Antibody Fv design against coenzyme PQQ synthesis protein D from Clostridia

Target sequence: MSRVKIKDRNYLEQIPVKNPEFPWKENEQGIVTVDMVHKGLFDKLAQKLWITPKVSHIKLDRFGSFVWKQIDGSRSLIEIGILVKEEFGDKAEPLYERLAKYFDMLKNNRFVSYRKQ

Starting heavy (HC) and light (LC) chains, each numbered sequentially: VH: QVQLKQSGAELMKPGASVKISCKATGYTITDHPMEWVKQRPGHGLEWIGEIYLKNNYINYNEKFKGKATLTADTSSNTAYMQLSSLTSEDSAVYYCARESRIRIGGRIVNAIDFWGQGTSVTVSS VL: DIQLTQSPASLSASVGETVTITCRASGNINSNFAWYQQKQGKSPQLLVYNINRLADGVPSRFSGSGSGTQYSLKINSLQPEDFGNYYCQHSDIDALTFGGGTKLELK

Predicted structure:
């Protein structure tokens, strides 16, 4: 398909699942913040000294916030891309390059994992 | 058939606030983003921000955060922009403008297809 | 954010001439690129969208072109009603940017 040129189709057929250990919320404008919770003993000590916060608040941009909300454990990256195209049109182009880069970042930071096929 | 009618000219004192209205007819404002644009005499067009009610989305040009506030009233089909803490730098013509989705085969492209008539704001020195 | 640089800032031409206005982007941009015409004392009006598509009612003497970082508006056989200001514009998900404008004046 001319719309899927950047990554192996096997990569884009993966189904992402949110990490349930990282709660998230959205503001009134639909912008998502994901809370990375620190659990180590060192983090608890730093918290008592008021140096390091217990939670890192990761604010997503508009593209990232919309994509995050589409991760339901059932949609593949391709299916999420269809929804992104419907929402943003050509403003999201190059769509699947942006999407792949974003999901690589999410995966590497443990915000998501992929279901086994 | 689509029209955007803006409120009339405003003469303001420094430090005051002003609220400009933009009433839409011929479409429902929740269906399209509304852009706000500033034009000072002898200057070009400067984007202020966008409101898109379908997704509760509001986004500002960084230069206008804290200066401009975008709101809308779906029951009257009217968008608003409030400018706060007015200075002489805020003297300009302000436009509301509708962004439309234009389908081109399997693609969706956006463009600003209708503009209001403009609202002149003059801040006395 | 992407910046758009129009040139020339001002251009004098006679009725019947052909002129070209250029718009350079600071980086590669997507196809949401448009041109607007603003006549004296009036609101801007959409002229060209999607780089090269004419808005409804726009005469065929107007044409848009470009790719990557370089875009142009060409006006063949200028008419008296074509004098005024021209602005290029690009939009992305989080930003909408206008060029600085080109004033097209009667020589």
């Amino acid at each position: 398909m001319s719309r899927v040129k950047i990554k192996d189709r096997n990569y884009l057929e993966q189904i992402p699942v949110k990490n349930p250990e990282f709660p998230w919320k959205e503001n009134e404008q639909g912008i998502v913040t994901v809370d990375m919770v620190h659990k180590g003993l060192f983090d608890k000590l730093a918290q008592k000294l008021w140096i390091t916060p217990k939670v890192s608040h990761i604010k997503l941009d508009r593209f990232g916030s919309f994509v995050w909300k589409q991760i339901d454990g059932s949609r593949s990256l391709i299916e999420i891309g269809i929804l992104v195209k419907e929402e943003f049109g050509d403003k999201a182009e190059p769509l699947y390059e942006r999407l792949a880069k974003y999901f690589d970042m999410l995966k590497n930071n443990r915000f998501v994992s992929y279901r086994k096929q | 058939q689509v029209q955007l009618k803006q409120s009339g000219a405003e003469l303001m004192k420094p430090g005051a606030s002003v609220k400009i209205s933009c009433k839409a007819t011929g479409y429902t404002i929740t269906d399209h983003p509304m852009e706000w644009v500033k034009q000072r005499p002898g200057h070009g067009l400067e984007w202020i921000g966008e409101i898109y009610l379908k997704n509760n989305y509001i986004n500002y040009n960084e230069k206008f955060k804290g200066k401009a506030t975008l709101t809308a009233d779906t029951s009257s089909n009217t968008a608003y922009m409030q400018l706060s803490s007015l200075t002489s730098e805020d003297s300009a013509v302000y436009y509301c403008a509708r962004e439309s989705r234009i389908r081109i085969g399997g693609r969706i492209v956006n463009a600003i297809d209708f503009w209001g008539q403009g609202t002149s704001v003059t801040v006395s020195s | 954010d992407i910046q758009l640089t129009q040139s020339p800032a001002s251009l004098s031409a006679s009725v019947g001439e052909t002129v070209t206005i250029t718009c350079r982007a600071s980086g590669n941009i997507n196809s949401n690129f448009a041109w607007y015409q603003q006549k004296q004392g009036k609101s801007p009006q959409l002229l060209v969208y999607n780089i090269n598509r004419l808005a409804d009612g726009v005469p065929s003497r107007f044409s848009g072109s470009g790719s990557g970082t370089q875009y142009s508006l060409k006006i063949n056989s200028l008419q008296p009603e074509d004098f005024g200001n021209y602005y290029c514009q690009h939009s992305d998900i989080d930003a909408l940017t206008f060029g600085g404008g080109t004033k097209l004046e009667l020589k």

All structures and effects described here were computed, not measured by experiment.

Trial 1. The changes were HC I108T + LC N30R + LC D94N. HC I108 had packed against target G89 and shared a backbone hydrogen bond with D90, LC N30 had grazed target D90, K91 and E93, and LC D94 had sat near the like-charged target D61. The predicted outcome was a loss of affinity, so the starting design remained the parent sequence, the best so far. No reliable pose emerged to show which change was responsible.

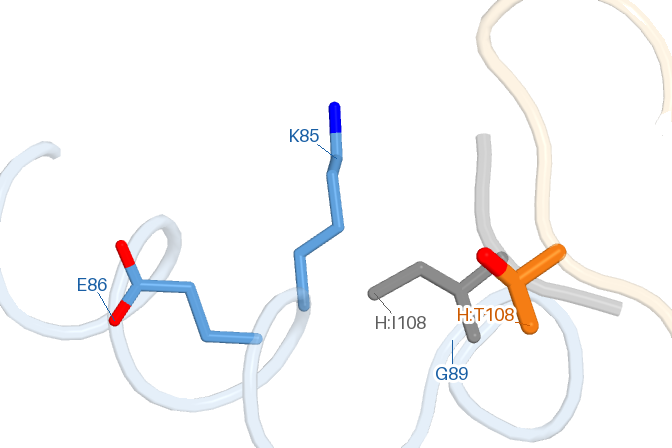
HC I108T beside target K85, E86 and G89, with the old side chain gray, the new one orange and target residues blue. Here and below, any dashes link polar atoms that lie close in one sampled model; only those that persist from model to model count as bonds in the text.

Trial 2. HC N110R + LC S91F + LC D92T altered three neighbors of target K91: the first had packed against it, and the others had brushed it. The modelled complex seemed far more loosely bound, and its pose was uncertain. Arginine beside lysine may have been repulsive, or the larger side chains too crowded.

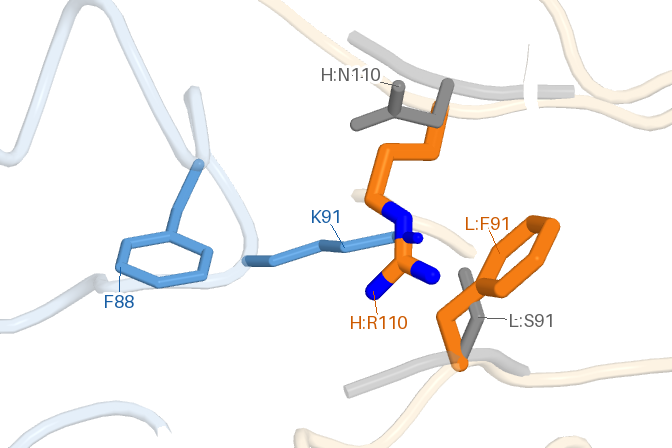
HC N110R + LC S91F near target F88 and K91, with the variant laid onto the earlier pose.

Trial 3. HC N56S shortened a residue that had only skimmed target loop residues E28 and Q29. Predicted affinity stayed about the same, and the change was not kept. Serine made equally faint contact, suggesting that this side chain contributed little.

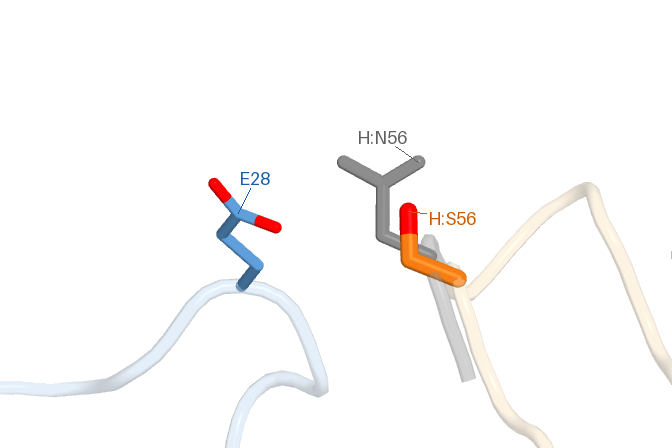
HC N56S near target E28.

Trial 4. LC N30Y put an aromatic ring where asparagine had grazed target D90, K91 and E93. Computed affinity was higher, and the variant became the parent sequence. Tyrosine lay against target E93 and P94, probably helping by covering loop surface beyond asparagine's reach. HC E50 gained a salt bridge to target K91 and HC I108 packing against K85, while HC R107 and LC S31 lost bonds to target D90.

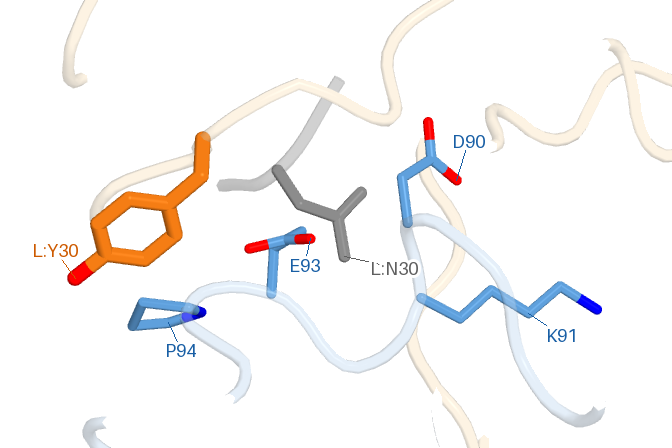
LC N30Y among target D90, K91, E93 and P94.

Trial 5. HC V109K replaced a valine that had packed against target D90. The prediction was essentially no change in affinity, and the parent sequence stood. Lysine kept that packing and formed a salt bridge with target E93, perhaps repaying only the cost of desolvating and ordering a flexible side chain.

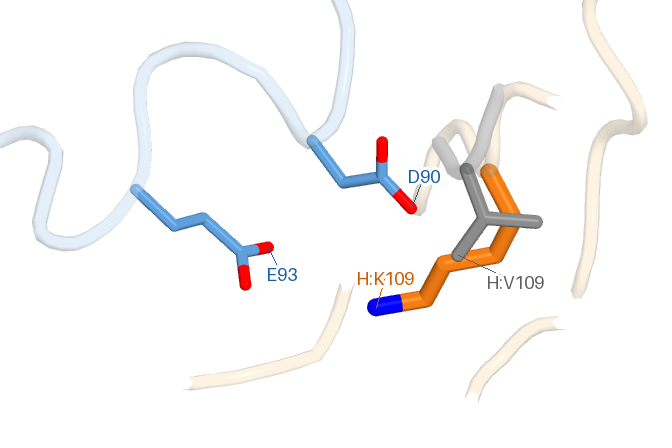
HC V109K near target D90 and E93.

Trial 6. HC E99A + HC R101H + HC R103N changed CDR-H3 residues that had, respectively, formed a salt bridge with target K91, hydrogen-bonded to the E86 and E87 backbone, and paired with the E86 side chain. The modelled complex seemed much more loosely bound, with no dependable pose. Removing three complementary charges together was the likely cause.

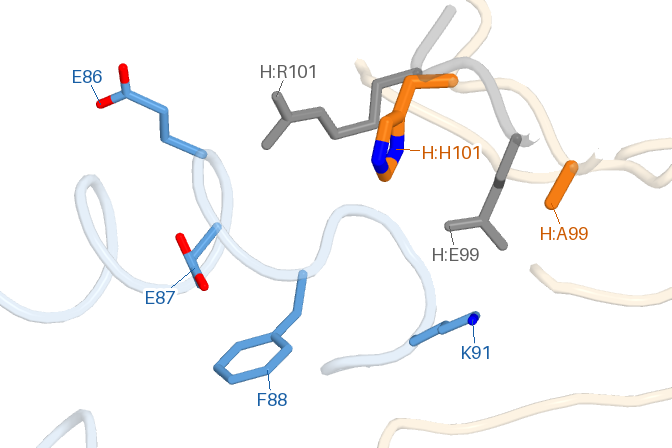
HC R101H + HC E99A near target E86, E87, F88 and K91.

Trial 7. Next came HC G106R + HC I108K + LC N32D. HC G106 had brushed target K85, HC I108 had covered target K85, E86 and G89, and LC N32 had hydrogen-bonded to target D90. Predicted affinity fell sharply, and the pose was unresolved. Each new charge may have met a like one, the HC pair at target K85 and the aspartate at target D90.

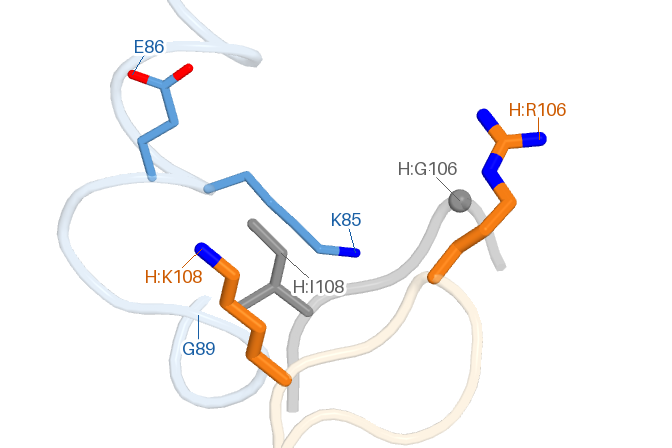
HC I108K + HC G106R near target K85, E86 and G89.

Trial 8. The variant carried HC N56G + LC N32T + LC D94Y. The old residues had, in order, skimmed target E28 and Q29, hydrogen-bonded to D90, and sat near D61. Computed affinity was lower than for the parent sequence. Tyrosine packed against and hydrogen-bonded to target D61, but threonine only packed against D90 and K91, and HC N110 lost its backbone bond to target D90. Those losses may have outweighed the gains.

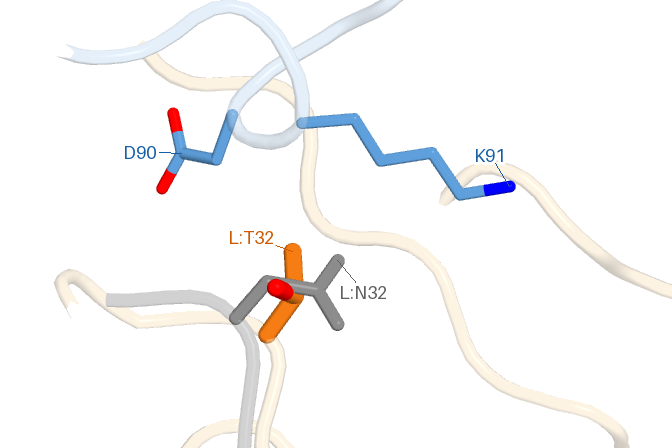
LC N32T beside target D90 and K91.

Trial 9. HC N55Y + LC S91N + LC D92S replaced a hydrogen-bond partner of target E87 and two residues touching target K91, the last only faintly. The predicted outcome was a large loss of affinity. Tyrosine packed against target E87 without bonding, the LC positions kept similar contacts, and the salt bridge from HC E50 to target K91 disappeared. Target E87 may prefer a polar bond to packing alone.

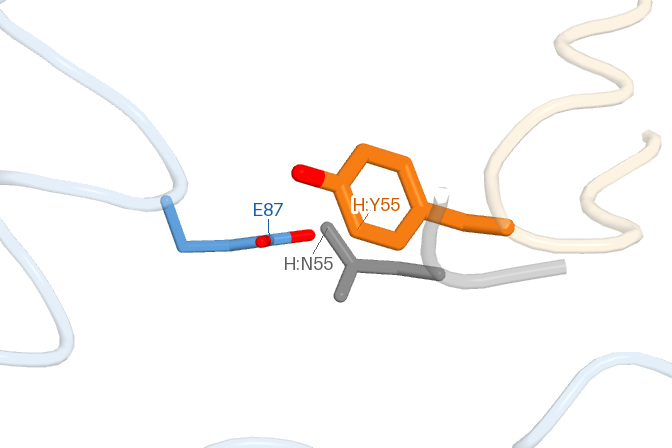
HC N55Y beside target E87.

Trial 10. The changes were HC N55R + HC N110Y + LC D92S. HC N55 had hydrogen-bonded to target E87, HC N110 had bonded to target D90 and packed against K91, and LC D92 had grazed target K91. The modelled complex seemed more tightly bound, and all three were carried forward. Arginine formed a salt bridge with target E87, while tyrosine packed against F88 and K91 and bonded to the F88 backbone. HC R101 and HC R107 gained salt bridges to target E86 and D90, respectively, though LC N32 lost its bond to D90. Better charge pairing plausibly helped, but no change was isolated.

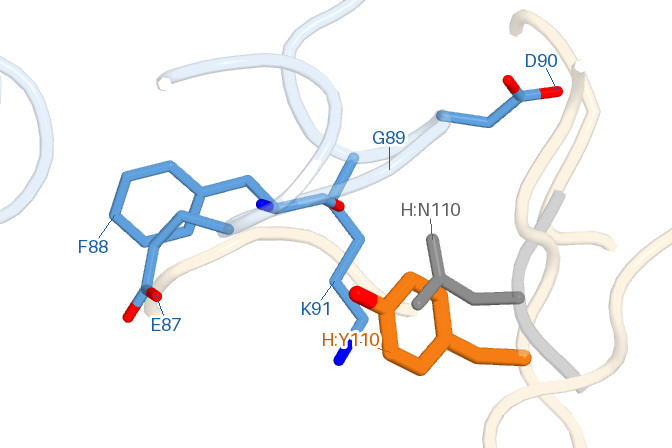
HC N110Y along target E87, F88, G89, D90 and K91.

Trial 11. HC R107P removed an arginine that had packed against target D90 and formed a salt bridge with it. Predicted affinity dropped steeply. Proline made only glancing contact with target K85 and D90, and hydrogen bonds to target Q29 and F88 vanished elsewhere. Since trial 4 had improved despite losing the same salt bridge, proline probably also distorted CDR-H3.

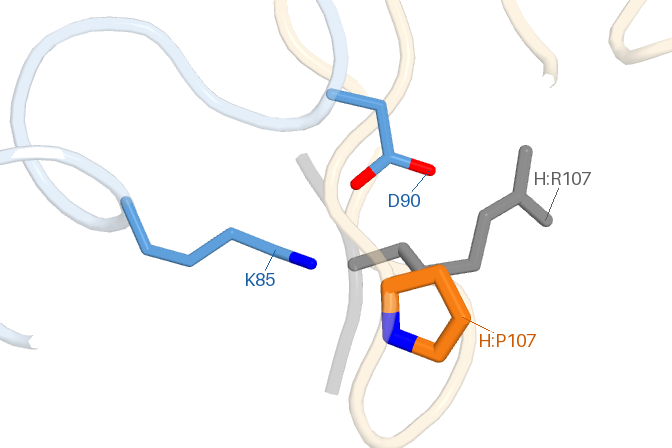
HC R107P near target K85 and D90.

Trial 12. HC G106L + HC Y110N + LC S31N changed residues that had, in order, brushed target K85, engaged F88 and K91, and hydrogen-bonded to D90. Computed affinity was lower than for the parent sequence. Leucine added no contact and LC N31 behaved like serine, but HC N110 retained only the packing on target K91, and HC R101 lost its salt bridge to target E86. The thinner contact may explain the decline.

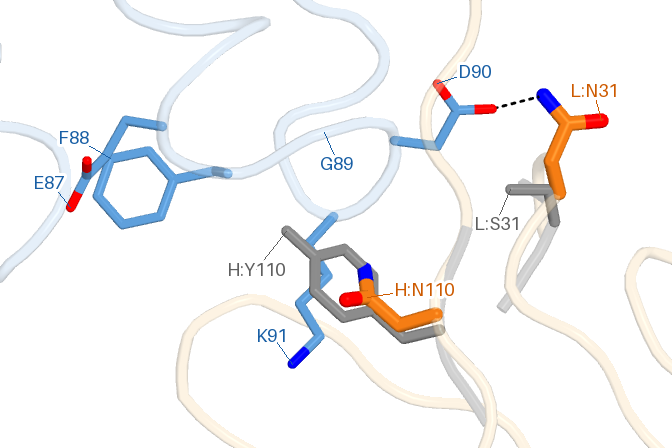
HC Y110N + LC S31N near target E87, F88, G89, D90 and K91.

Trial 13. The variant carried HC I108L + LC Y30F + LC I93E. HC I108 had packed against target E86 and G89, LC Y30 against target E93, and LC I93 against target R62, F63, F88, K91 and A92. The prediction was a severe loss of affinity, without a trustworthy pose. Burying glutamate against that largely nonpolar patch was the likeliest cause, although the other changes may have contributed.

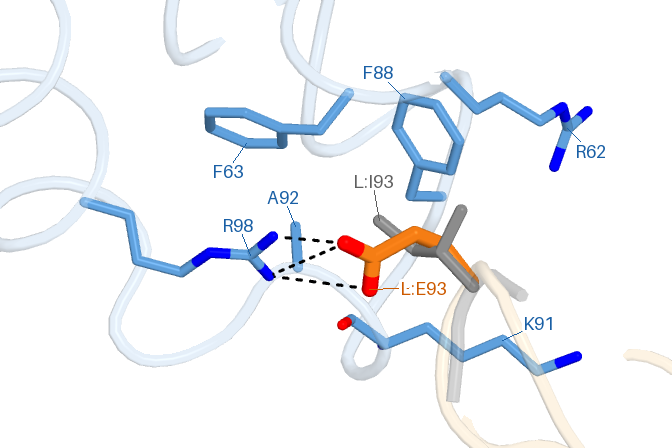
LC I93E among target R62, F63, F88, K91, A92 and R98.

Trial 14. HC Y110F + LC Y30E + LC I93T altered the tyrosine bonded to the target F88 backbone, the tyrosine on target E93, and the same nestled isoleucine. The modelled complex seemed far more loosely bound and had no settled pose. Plausibly, phenylalanine gave up the hydrogen bond, glutamate repelled target E93, and threonine underfilled the patch.

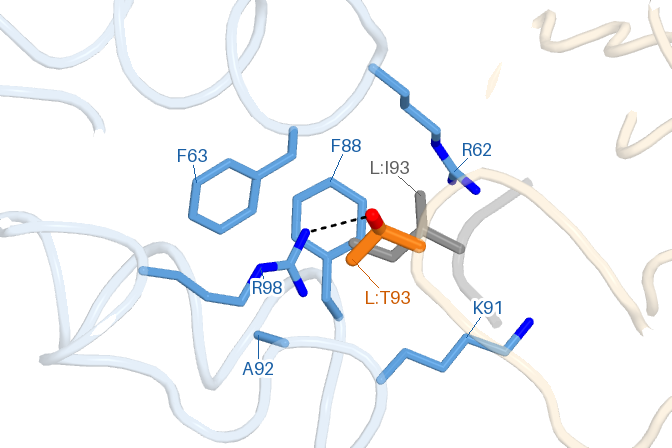
LC I93T among target R62, F63, F88, K91, A92 and R98.

Trial 15. The changes were HC R101K + HC Y110N + LC I51A. HC R101 had bonded to target E86 and E87, HC Y110 had engaged target F88 and K91, and LC I51 had made no lasting contact. Predicted affinity went up, and the variant became the parent sequence. Lysine packed against target E87 and F88 and kept the E87 backbone bond, while alanine stayed clear of the target. Unlike in trial 12, HC N110 hydrogen-bonded to both target F88 and D90, suggesting that its value depended on the accompanying changes. HC E50 regained its salt bridge to target K91, and HC I108 its packing against K85.

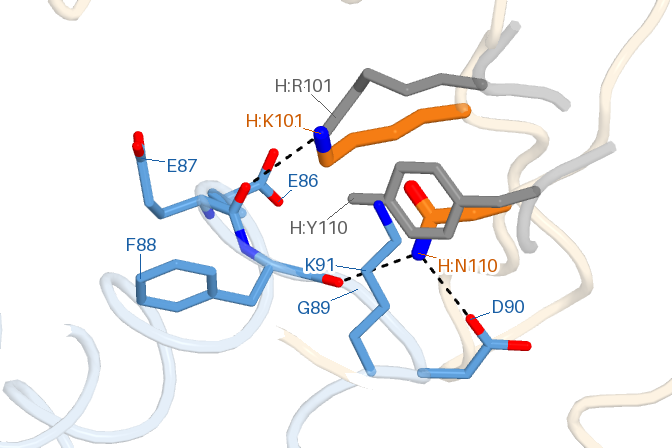
HC Y110N + HC R101K along target E86, E87, F88, G89, D90 and K91.

Trial 16. HC I108Q replaced the isoleucine covering target K85, E86 and G89. Computed affinity was far lower than for the parent sequence. Glutamine kept the G89 contact and the backbone bond to target D90 but no longer packed against K85 or E86, and HC K101 lost its bond to target E87 and its packing on F88. The branched hydrophobic side chain probably helped seat CDR-H3.

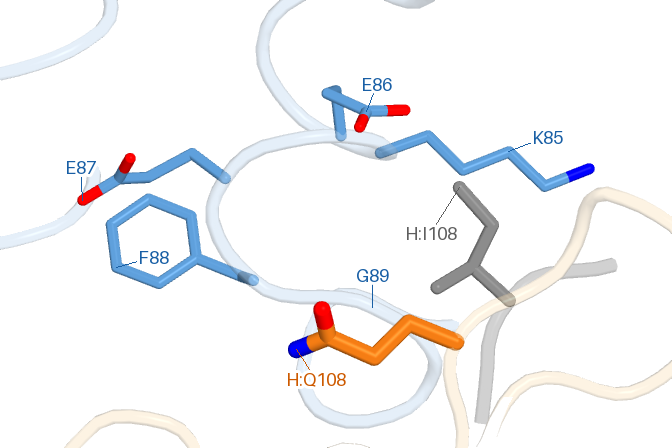
HC I108Q near target K85, E86, E87, F88 and G89.

The best design came from trial 15 and had a confidently modelled interface. It carried HC N55R + HC R101K + LC N30Y + LC I51A + LC D92S, with HC N110 restored, and was predicted to bind far better than the starting design.

Final sequence: VH: QVQLKQSGAELMKPGASVKISCKATGYTITDHPMEWVKQRPGHGLEWIGEIYLKRNYINYNEKFKGKATLTADTSSNTAYMQLSSLTSEDSAVYYCARESKIRIGGRIVNAIDFWGQGTSVTVSS VL: DIQLTQSPASLSASVGETVTITCRASGNIYSNFAWYQQKQGKSPQLLVYNANRLADGVPSRFSGSGSGTQYSLKINSLQPEDFGNYYCQHSSIDALTFGGGTKLELK

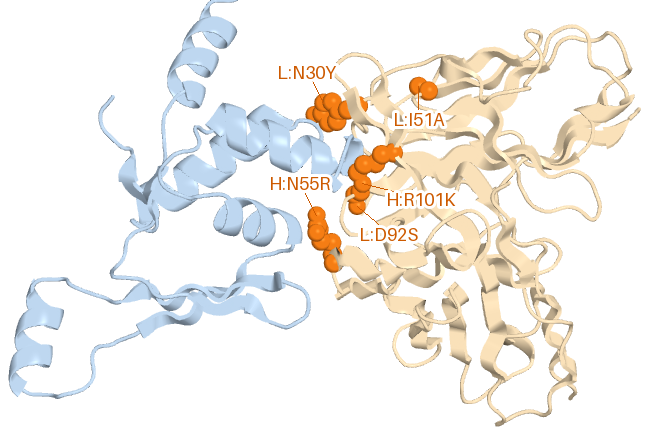
The final complex, with the target pale blue, the binder pale orange and side chains differing from the start as orange spheres.

The predictions favored a binder gripping target K85 through P94 with matched charges: basic side chains at HC 55, 101 and 103 for target E86 and E87, and glutamates at HC 50 and 99 for target K91. Asparagines at HC 110 and LC 32 supplied hydrogen bonds around target D90. Packing favored isoleucine at HC 108 over target K85, E86 and G89, isoleucine at LC 93 against target F63, F88 and A92, and tyrosine at LC 30 over target E93 and P94.

The clearest changes to avoid, each tested alone, were proline at HC 107 and glutamine at HC 108. Combined changes also argued, less directly, against polar residues at LC 93, stripping the CDR-H3 charges, and placing like charges near target K85, D90, K91 or E93. An extra salt bridge from HC 109 brought no predicted benefit.